# Substitutions in a nanobody directed at a MerR HTH family regulatory protein

The target was a MerR HTH family regulatory protein from Actinomycetes.

Target sequence: MIRIAGHQYGTAAQIADRLGDDVTPTMVRNWARRSGLARHRTTDNNGRPCVLYPLDQAARIEATTRQATRGRRRRVDVEAVAAA

Starting nanobody (VHH), numbered sequentially along the chain: EVQLVESGGGLVQPGGSLRLSCAASGFTFNSLFMSWVRQAPGKGLEWVATILASDGTTYYVDSVKGRFTISRDNAKKSLYLQMNSLRAEDTAVYYCARLGLSEDDTSEQEAIDHRGQGTLVTVSS

Backbone model:
């Protein structure tokens, strides 16, 4: 991951790891296609193409997806994300 | 091979302006985070500004907000820093930098994988 002015950017795998065990790289890529998650094309340290995603935006989208999913047993999680 | 060549430094009075340029070659310019960092005499590197190639989003260290503007021209493979309202504390060698990815959460200075030779900016009466 990389931090720019306190904003964190990572690959789909890095973002998924930071958001939780139930978040997959595929979900992160779907958020870019369907939910407006920004994509930042760059190269890795070996010069190979890669895509970075903003963690803050991904966290907000993940929270909205979790809130929209019936069966949220932790109302505190929804309120805490909304306050953040 | 990655090459970054800075230019545009010089001596300027407080309140003055300079425009720094960086010519890039040897990599795909429009797919990278490009940054300016600076090193004041006897001090460590300080991150100044970053521009994202994908959407042109910019970030600045608080001490230069409203005075400095980072920009890029992808056709010319060039990065720029417009510096206005210069102050004595802006005196430094300015480096154009390319940021790399790490498995760890790295700061802007720690993420530098290439930088140029630098260009000296001196703000003095």
């Amino acid at each position: 991951m990389i931090r720019i002015a306190g904003h964190q950017y990572g690959t789909a795998a890095q973002i998924a790891d930071r958001l939780g065990d139930d978040v997959t790289p595929t979900m992160v890529r779907n958020w870019a296609r369907r939910s407006g998650l920004a994509r930042h094309r760059t190269t890795d340290n070996n010069g190979r193409p890669c895509v970075l995603y903003p963690l803050d935006q991904a966290a907000r989208i993940e929270a909205t997806t979790r809130q929209a999913t019936r069966g949220r047993r932790r109302r505190v999680d929804v309120e805490a994300v909304a306050a953040a | 091979e990655v090459q970054l060549v800075e230019s545009g430094g010089g001596l300027v009075q407080p309140g003055g302006s300079l425009r720094l340029s960086c010519a890039a070659s040897g990599f795909t310019f429009n797919s990278l985070f490009m940054s300016w960092v600076r090193q004041a005499p006897g001090k460590g590197l300080e991150w100044v500004a970053t521009i994202l190639a994908s959407d042109g989003t910019t970030y600045y260290v608080d001490s230069v907000k409203g005075r400095f503007t980072i920009s890029r021209d992808n056709a010319k493979k060039s990065l720029y820093l417009q510096m206005n309202s210069l102050r004595a504390e802006d005196t430094a060698v300015y480096y154009c930098a390319r940021l790399g990815l790490s498995e760890d959460d790295t700061s802007e200075q720690e993420a530098i994988d290439h930088r140029g030779q630098g260009t000296l900016v001196t703000v003095s009466s």

Every structure and every effect on binding described here came from computation rather than measurement.

## CDR3 and the target's N-terminal segment

The first mutant changed Glu103 to Asp and Glu108 to Asp in the binder's CDR3, and predicted affinity decreased relative to the starting design, which remained the template for further substitutions. Glu108 had rested against target Ile4 and hydrogen-bonded to the backbone of Ala5, whereas Glu103 had only grazed target Met1 and Gln14. Aspartate keeps the charge but is shorter, so position 108 may have lost its reach. The mutant could not be placed reliably, however, and neither substitution was tested alone.

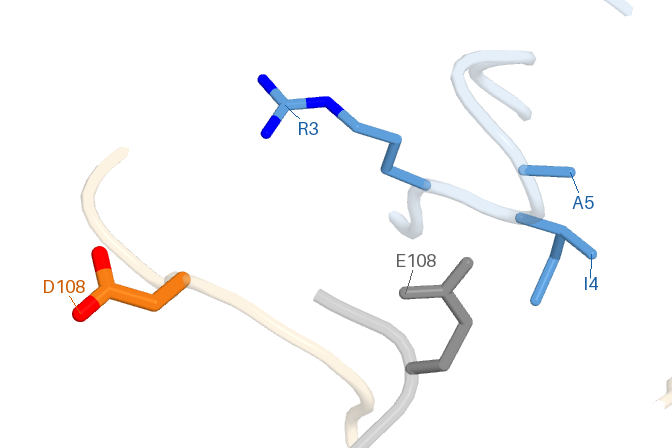
Glu108 to Asp, overlaid on the template's pose near target Arg3, Ile4 and Ala5, with the old side chain gray, the new one orange and target residues blue. In every panel, a dashed line is a polar contact in that particular model; the text follows the consensus of the predictions, so the two can differ.

## CDR1 and the target's strands

Changing Leu32 to Asn and Phe33 to Ile in CDR1 lowered predicted affinity. Leu32 had lain against target Thr42 and Thr43, and the Phe33 ring against target Ile2, Tyr9, His40 and Leu52. No dependable pose emerged, but both substitutions reduced the nonpolar surface available to cover these strands.

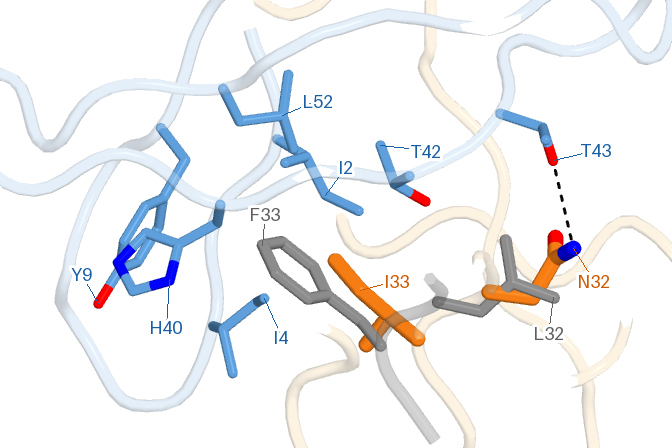
Leu32 to Asn and Phe33 to Ile, with target Ile2, Tyr9, His40, Thr42, Thr43 and Leu52.

Phe33 to Val, made alone, caused a large decrease in predicted affinity. Although the mutant's binding geometry was uncertain, this result isolated position 33. Valine is hydrophobic but small and branched near the backbone, and it probably could not span the patch from target Ile2 to Leu52 as the ring had.

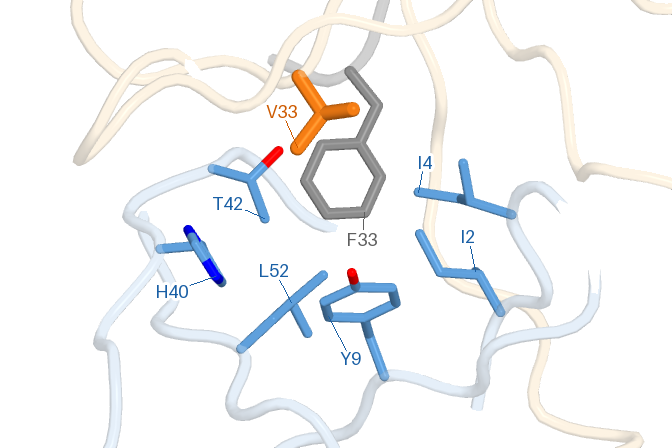
Phe33 to Val among target Ile2, Ile4, Tyr9, His40, Thr42 and Leu52.

## CDR2 and the neighbouring hydrophobic contacts

With Ala53 changed to Pro in CDR2, predicted affinity increased, and this mutant became the template. Alanine had made no stable contact, and proline only brushed target Arg41. Next to it, binder Ser54 exchanged its hydrogen bond to target His40 for one to the Arg41 backbone. Binder Trp47 also gained packing against target Ile4, and the backbone of binder Thr106 bonded to target Arg3. Proline restricts backbone rotation, so the benefit may have come from shaping the loop.

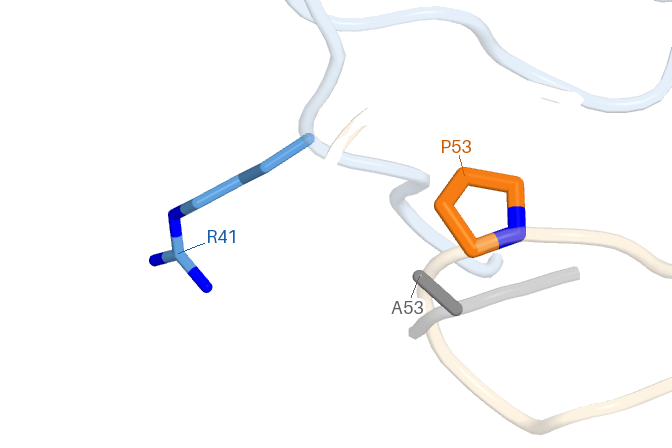
Ala53 to Pro beside target Arg41.

The next mutant combined Phe33 to Ile, Asp55 to Arg and Thr106 to Ser, one in each CDR, and predicted affinity fell sharply. In the template, Phe33 covered target Ile2, Tyr9 and Leu52, Asp55 lightly touched target His40, and Thr106 bonded to the target through its backbone. The new contacts could not be determined. Loss of the ring was a plausible cause, given the valine result, but the charge reversal at position 55 could also have contributed.

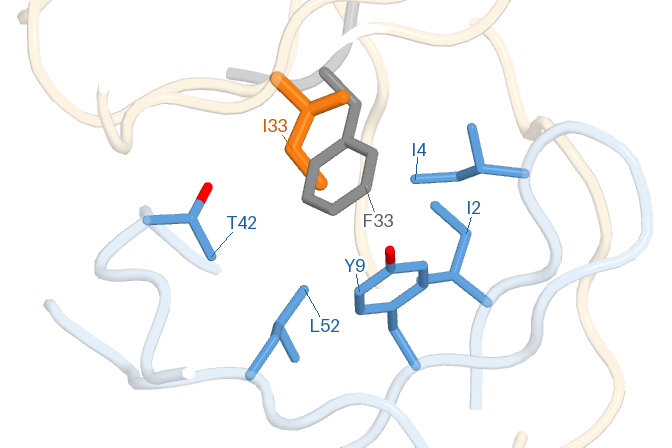
Phe33 to Ile with target Ile2, Ile4, Tyr9, Thr42 and Leu52.

Pairing Phe33 to Ile with Leu101 to Ile in CDR3 greatly decreased predicted affinity. Leu101 had packed against target Ile2, Asp44 and Leu52 while its backbone bonded to Asn45. Both substituted residues thus shared target Ile2 and Leu52, and reshaping them together may have disrupted a common hydrophobic cluster, although no trustworthy pose was available to show it.

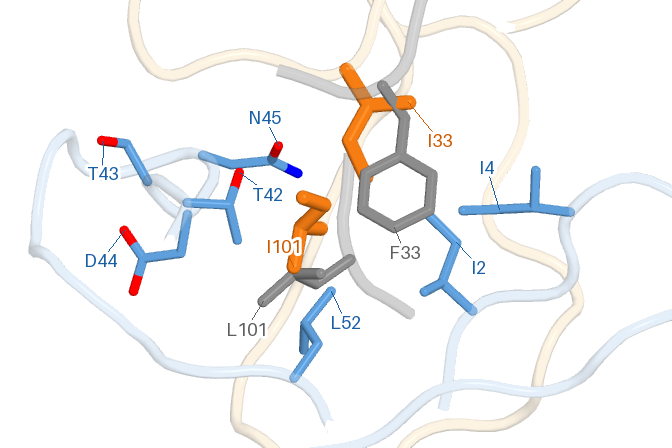
Leu101 to Ile and Phe33 to Ile near target Ile2, Ile4, Thr42 through Asn45, and Leu52.

When Tyr59 was changed to Leu and Leu101 to Ser, predicted affinity dropped steeply. Tyr59, in CDR2, had covered target Ile4, Ala5, His7 and Tyr9 and hydrogen-bonded to Tyr9. Leucine offers neither a flat ring nor a hydroxyl, and serine at 101 has little surface for packing. Either loss could have mattered, and the mutant's position on the target was unresolved.

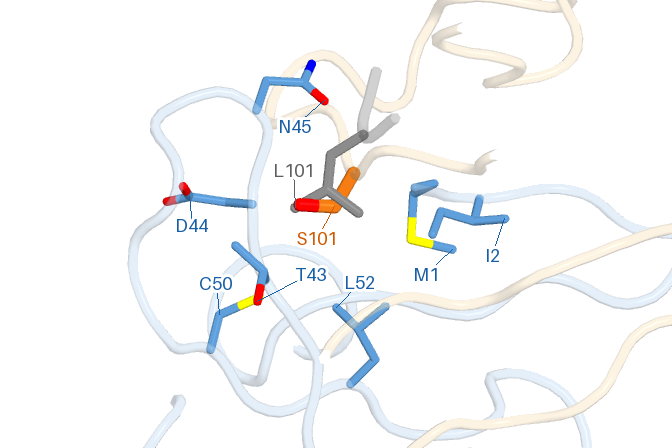
Leu101 to Ser with target Met1, Ile2, Asp44, Asn45, Cys50 and Leu52.

Ser54 to Tyr and Tyr59 to Thr, both in CDR2, together produced a large decrease in predicted affinity. Ser54 had fitted against target His40 and the Arg41 backbone, where tyrosine may have been too bulky, while threonine was probably too short to cover the surface around target Tyr9. Without a reliable model of the complex, these explanations could not be separated.

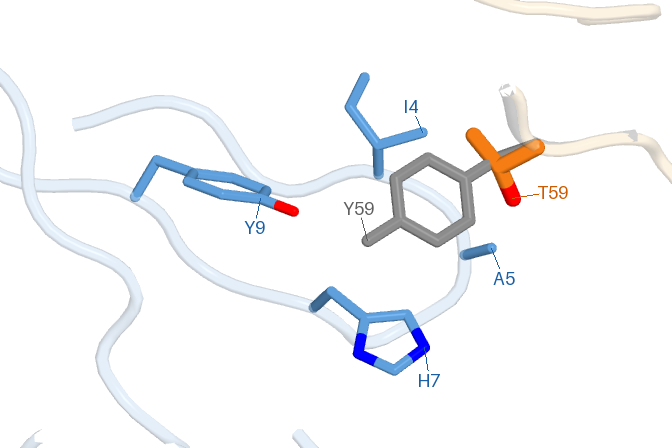
Tyr59 to Thr, superimposed on the template's pose, with target Ile4, Ala5, His7 and Tyr9.

## The edges at target Arg3 and Thr43

Ser107 to Ile in CDR3 decreased predicted affinity. Serine had scarcely touched target Arg3. The isoleucine backbone bonded to that residue, and binder Phe33 gained contact with target Ile4. However, the hydrogen bonds from binder Thr106 to target Arg3 and from binder Asp105 to target Gln8 disappeared, as did the packing of binder Tyr59 against target Ala5. The branched side chain seemingly shifted the loop without finding a hydrophobic partner.

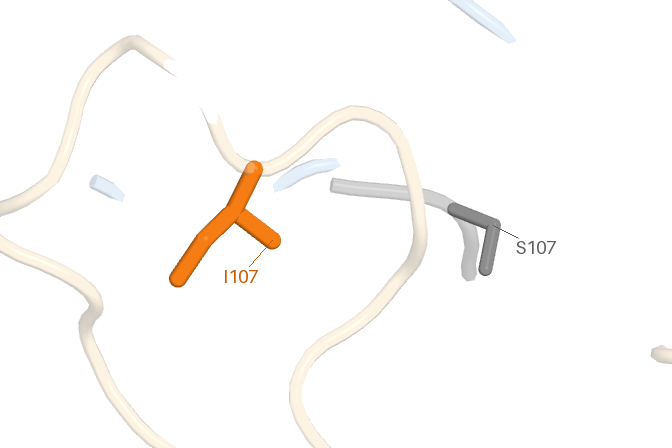
Ser107 to Ile, with the template laid onto the mutant's pose and no target residue near enough to draw.

Changing Leu32 to Tyr in CDR1 raised predicted affinity, and the substitution was carried forward. In the template, leucine had only skimmed target Thr42 and Thr43, whereas tyrosine lay against Thr43. Binder Ser31 traded its backbone hydrogen bond to target Thr42 for a main-chain pairing with Thr43, and binder Phe33 gained contact with Thr42. A broad ring with a polar tip plausibly suited this partly polar strand.

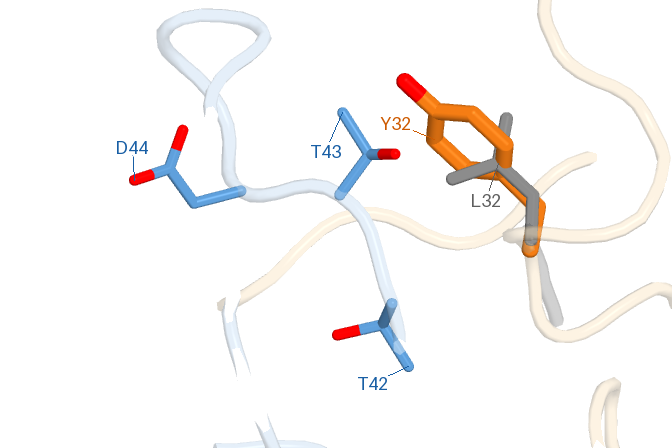
Leu32 to Tyr beside target Thr42, Thr43 and Asp44.

## Contacts around target Arg41 and Asn45

Ser54 to Asp was combined with Leu101 to Tyr, and predicted affinity increased, giving a new template. Asp54 kept the hydrogen bond to the target Arg41 backbone and added packing and a salt bridge with that arginine. Tyr101 retained leucine's contacts, extended to target Thr11 and Cys50, hydrogen-bonded to Gln14 and paired its backbone with that of Asn45. Some CDR3 hydrogen bonds were lost, including that from binder Ser102 to target Met1. Both the complementary charge and the larger ring looked useful, but their contributions were not isolated.

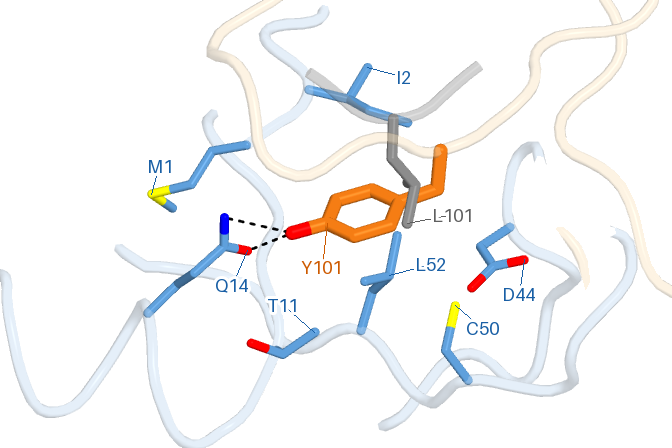
Leu101 to Tyr among target Met1, Ile2, Thr11, Gln14, Asp44, Cys50 and Leu52.

A mutant carrying Asp54 to Ser, Tyr101 to Gly and Ser102 to Val showed a large decrease in predicted affinity. Ser54 contacted target His40 and the Arg39 backbone but could form no salt bridge, and Gly101 barely reached target Ile2 and Asn45. Val102 took over packing against target Asp44 and Leu52 and made backbone hydrogen bonds to Met1 and Gln14, apparently without compensating for what had been removed.

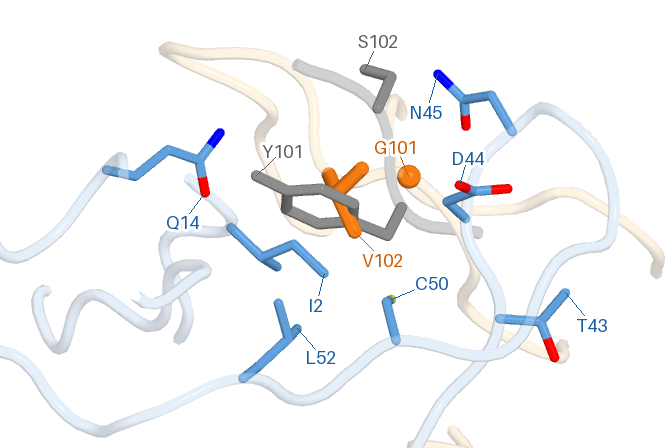
Tyr101 to Gly and Ser102 to Val with target Ile2, Gln14, Asp44, Asn45, Cys50 and Leu52.

Tyr32 to Trp, Gly100 to Arg and Glu108 to Arg together lowered predicted affinity greatly. Trp32 still rested on target Thr43, and Arg100 packed against target Asn45, which glycine had hardly touched. Arg108, by contrast, lost the glutamate's backbone pairing with target Arg3, its packing against Ile4 and its hydrogen bond to the Ala5 backbone. This made the charge reversal the likeliest cause, although contacts in CDR1 and CDR2 also shifted.

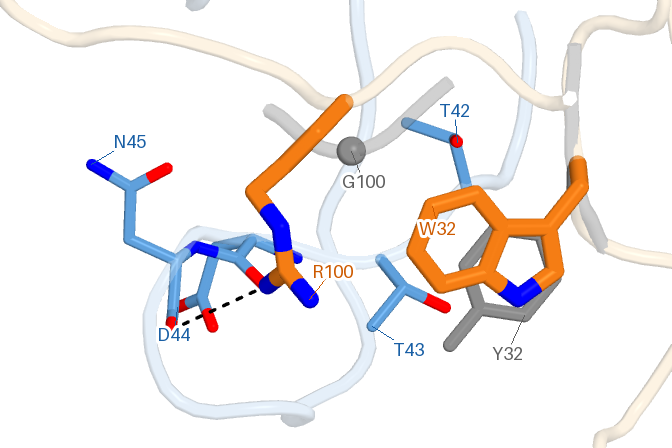
Gly100 to Arg and Tyr32 to Trp along target Thr42, Thr43, Asp44 and Asn45.

Asp113 to Tyr, near the end of CDR3, was made alone, and predicted affinity fell steeply. Aspartate had only grazed target Asn45, and tyrosine made no lasting contact. The losses appeared in CDR2, where Pro53 gave up its backbone hydrogen bond to target His40, and Asp54 its packing and salt bridge with target Arg41. The local contacts did not explain this, which suggested an indirect effect on how the binder sat.

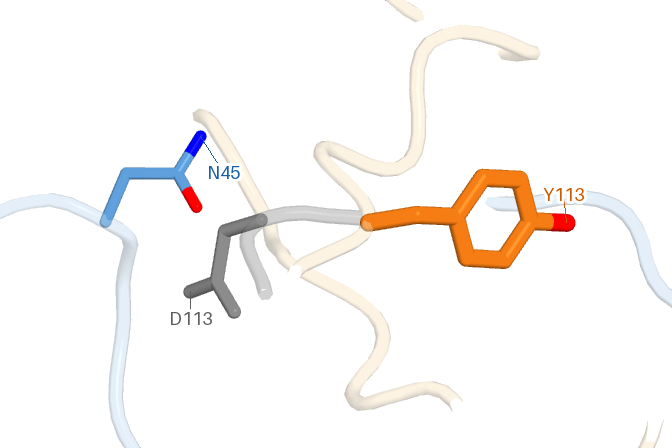
Asp113 to Tyr near target Asn45.

After Tyr59 was changed to Val, Tyr101 to Ala and Thr106 to Met, predicted affinity was far lower. Val59 touched only target Ile4, leaving Ala5, His7 and Tyr9. Ala101 kept contact with target Asp44, Asn45 and Leu52 but lost Ile2, Thr11, Gln14 and Cys50. Met106 preserved the backbone pairing with target Met1 and Arg3, so the missing tyrosines were the more probable cause.

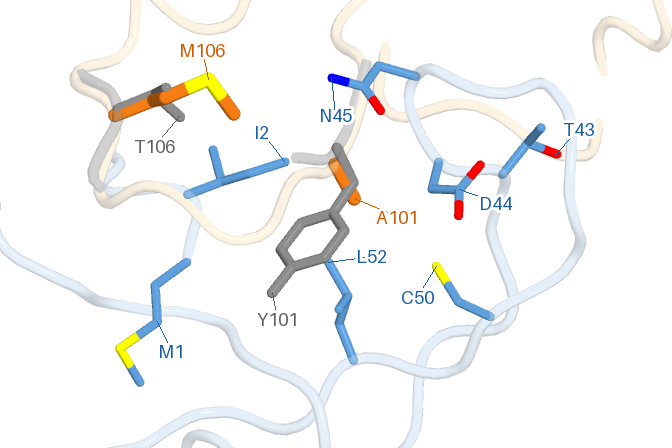
Tyr101 to Ala and Thr106 to Met with target Met1, Ile2, Asp44, Asn45, Cys50 and Leu52.

## The periphery and the surface at target His40

Phe29 to Leu in CDR1, with Glu103 to Asp and Ser107 to Asn in CDR3, increased predicted affinity, and all were kept in the template. Position 29 had no stable target contact before or after, Asp103 lost a backbone hydrogen bond to target Gln14, and position 107 still only brushed target Arg3. The gains lay in CDR2, where Pro53 packed against target Thr42, Asp54 packed against target His40, and Asp55 hydrogen-bonded to that histidine. Binder Tyr101 meanwhile lost contact with target Asp44. The substituted residues' own contacts did not account for the increase. The tolerance of Asp103 here did suggest that Asp108 had been the liability in the first mutant.

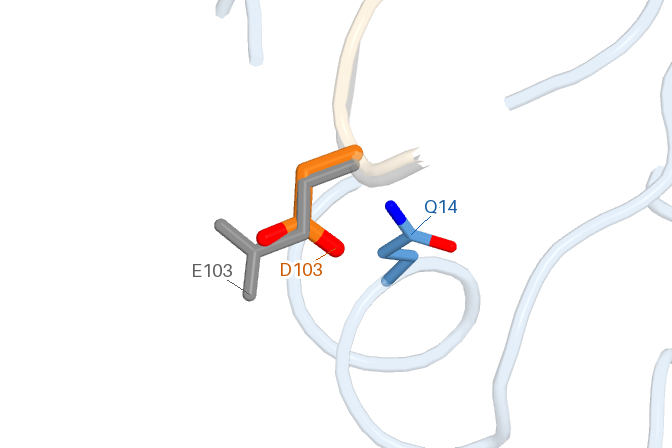
Glu103 to Asp beside target Gln14.

Changing binder Leu52 to Trp in CDR2 brought a large decrease in predicted affinity. Tryptophan lay against target Tyr9 and His40, as leucine had, but binder Pro53 and Asp54 lost their hydrogen bond and packing, respectively, with His40, and binder Phe33 lost target Ile2. New packing appeared at target Arg41, Thr42 and Asp44. The bulky indole had probably pushed its neighbours into a poorer arrangement.

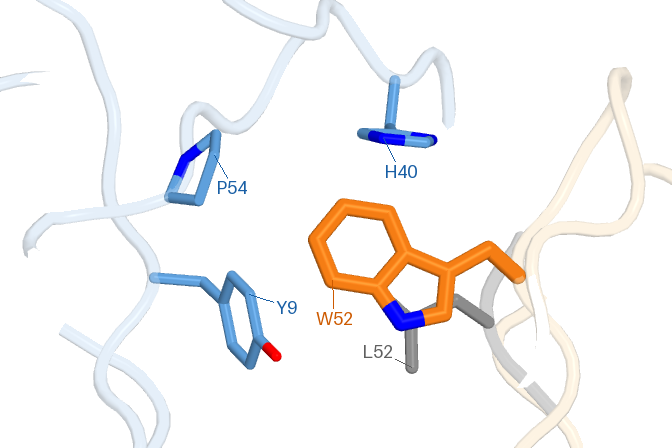
Binder Leu52 to Trp with target Tyr9, His40 and Pro54.

## The whole interface

The best design carried Phe29 to Leu, Leu32 to Tyr, Ala53 to Pro, Ser54 to Asp, Leu101 to Tyr, Glu103 to Asp and Ser107 to Asn. Its predicted affinity was far higher than that of the starting nanobody, and its interface was modelled with confidence.

Final sequence: EVQLVESGGGLVQPGGSLRLSCAASGFTLNSYFMSWVRQAPGKGLEWVATILPDDGTTYYVDSVKGRFTISRDNAKKSLYLQMNSLRAEDTAVYYCARLGYSDDDTNEQEAIDHRGQGTLVTVSS

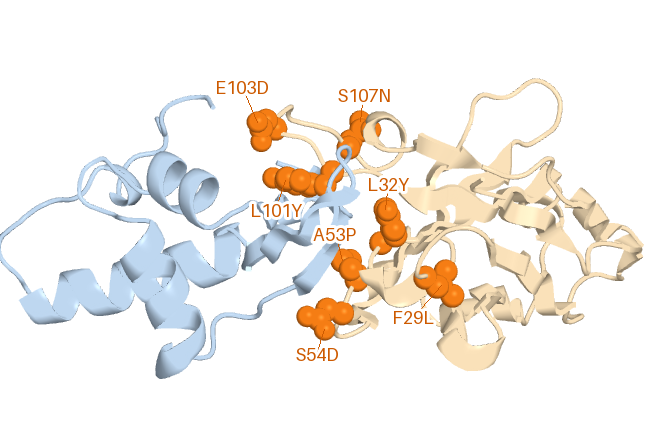
The final complex, with the target pale blue, the binder pale orange and the side chains that differ from the start as orange spheres.

The predictions favored aromatic side chains over the target's strands: binder Phe33 on target Ile2, Ile4 and Leu52, binder Tyr59 on target Ile4, Ala5, His7 and Tyr9, and binder Tyr32 on target Thr43. At binder position 101 they favored a tyrosine able both to cover target Ile2 and Leu52 and to hydrogen-bond to Gln14. Single substitutions supported positions 32 and 33, whereas the evidence for 59 and 101 came from combinations.

In CDR2, the preferred arrangement was a moderately sized leucine at 52, proline at 53 and an aspartate at 54 facing target Arg41. In CDR3, it included backbone pairing with target Met1 and Arg3 and a glutamate at 108 reaching the target Ala5 backbone. The predictions disfavored mutants that shrank binder positions 33, 59 or 101, or that shortened Glu108 or reversed its charge. They also disfavored tryptophan at 52, isoleucine at 107 and tyrosine at 113, where added bulk came with the loss of contacts elsewhere in the interface.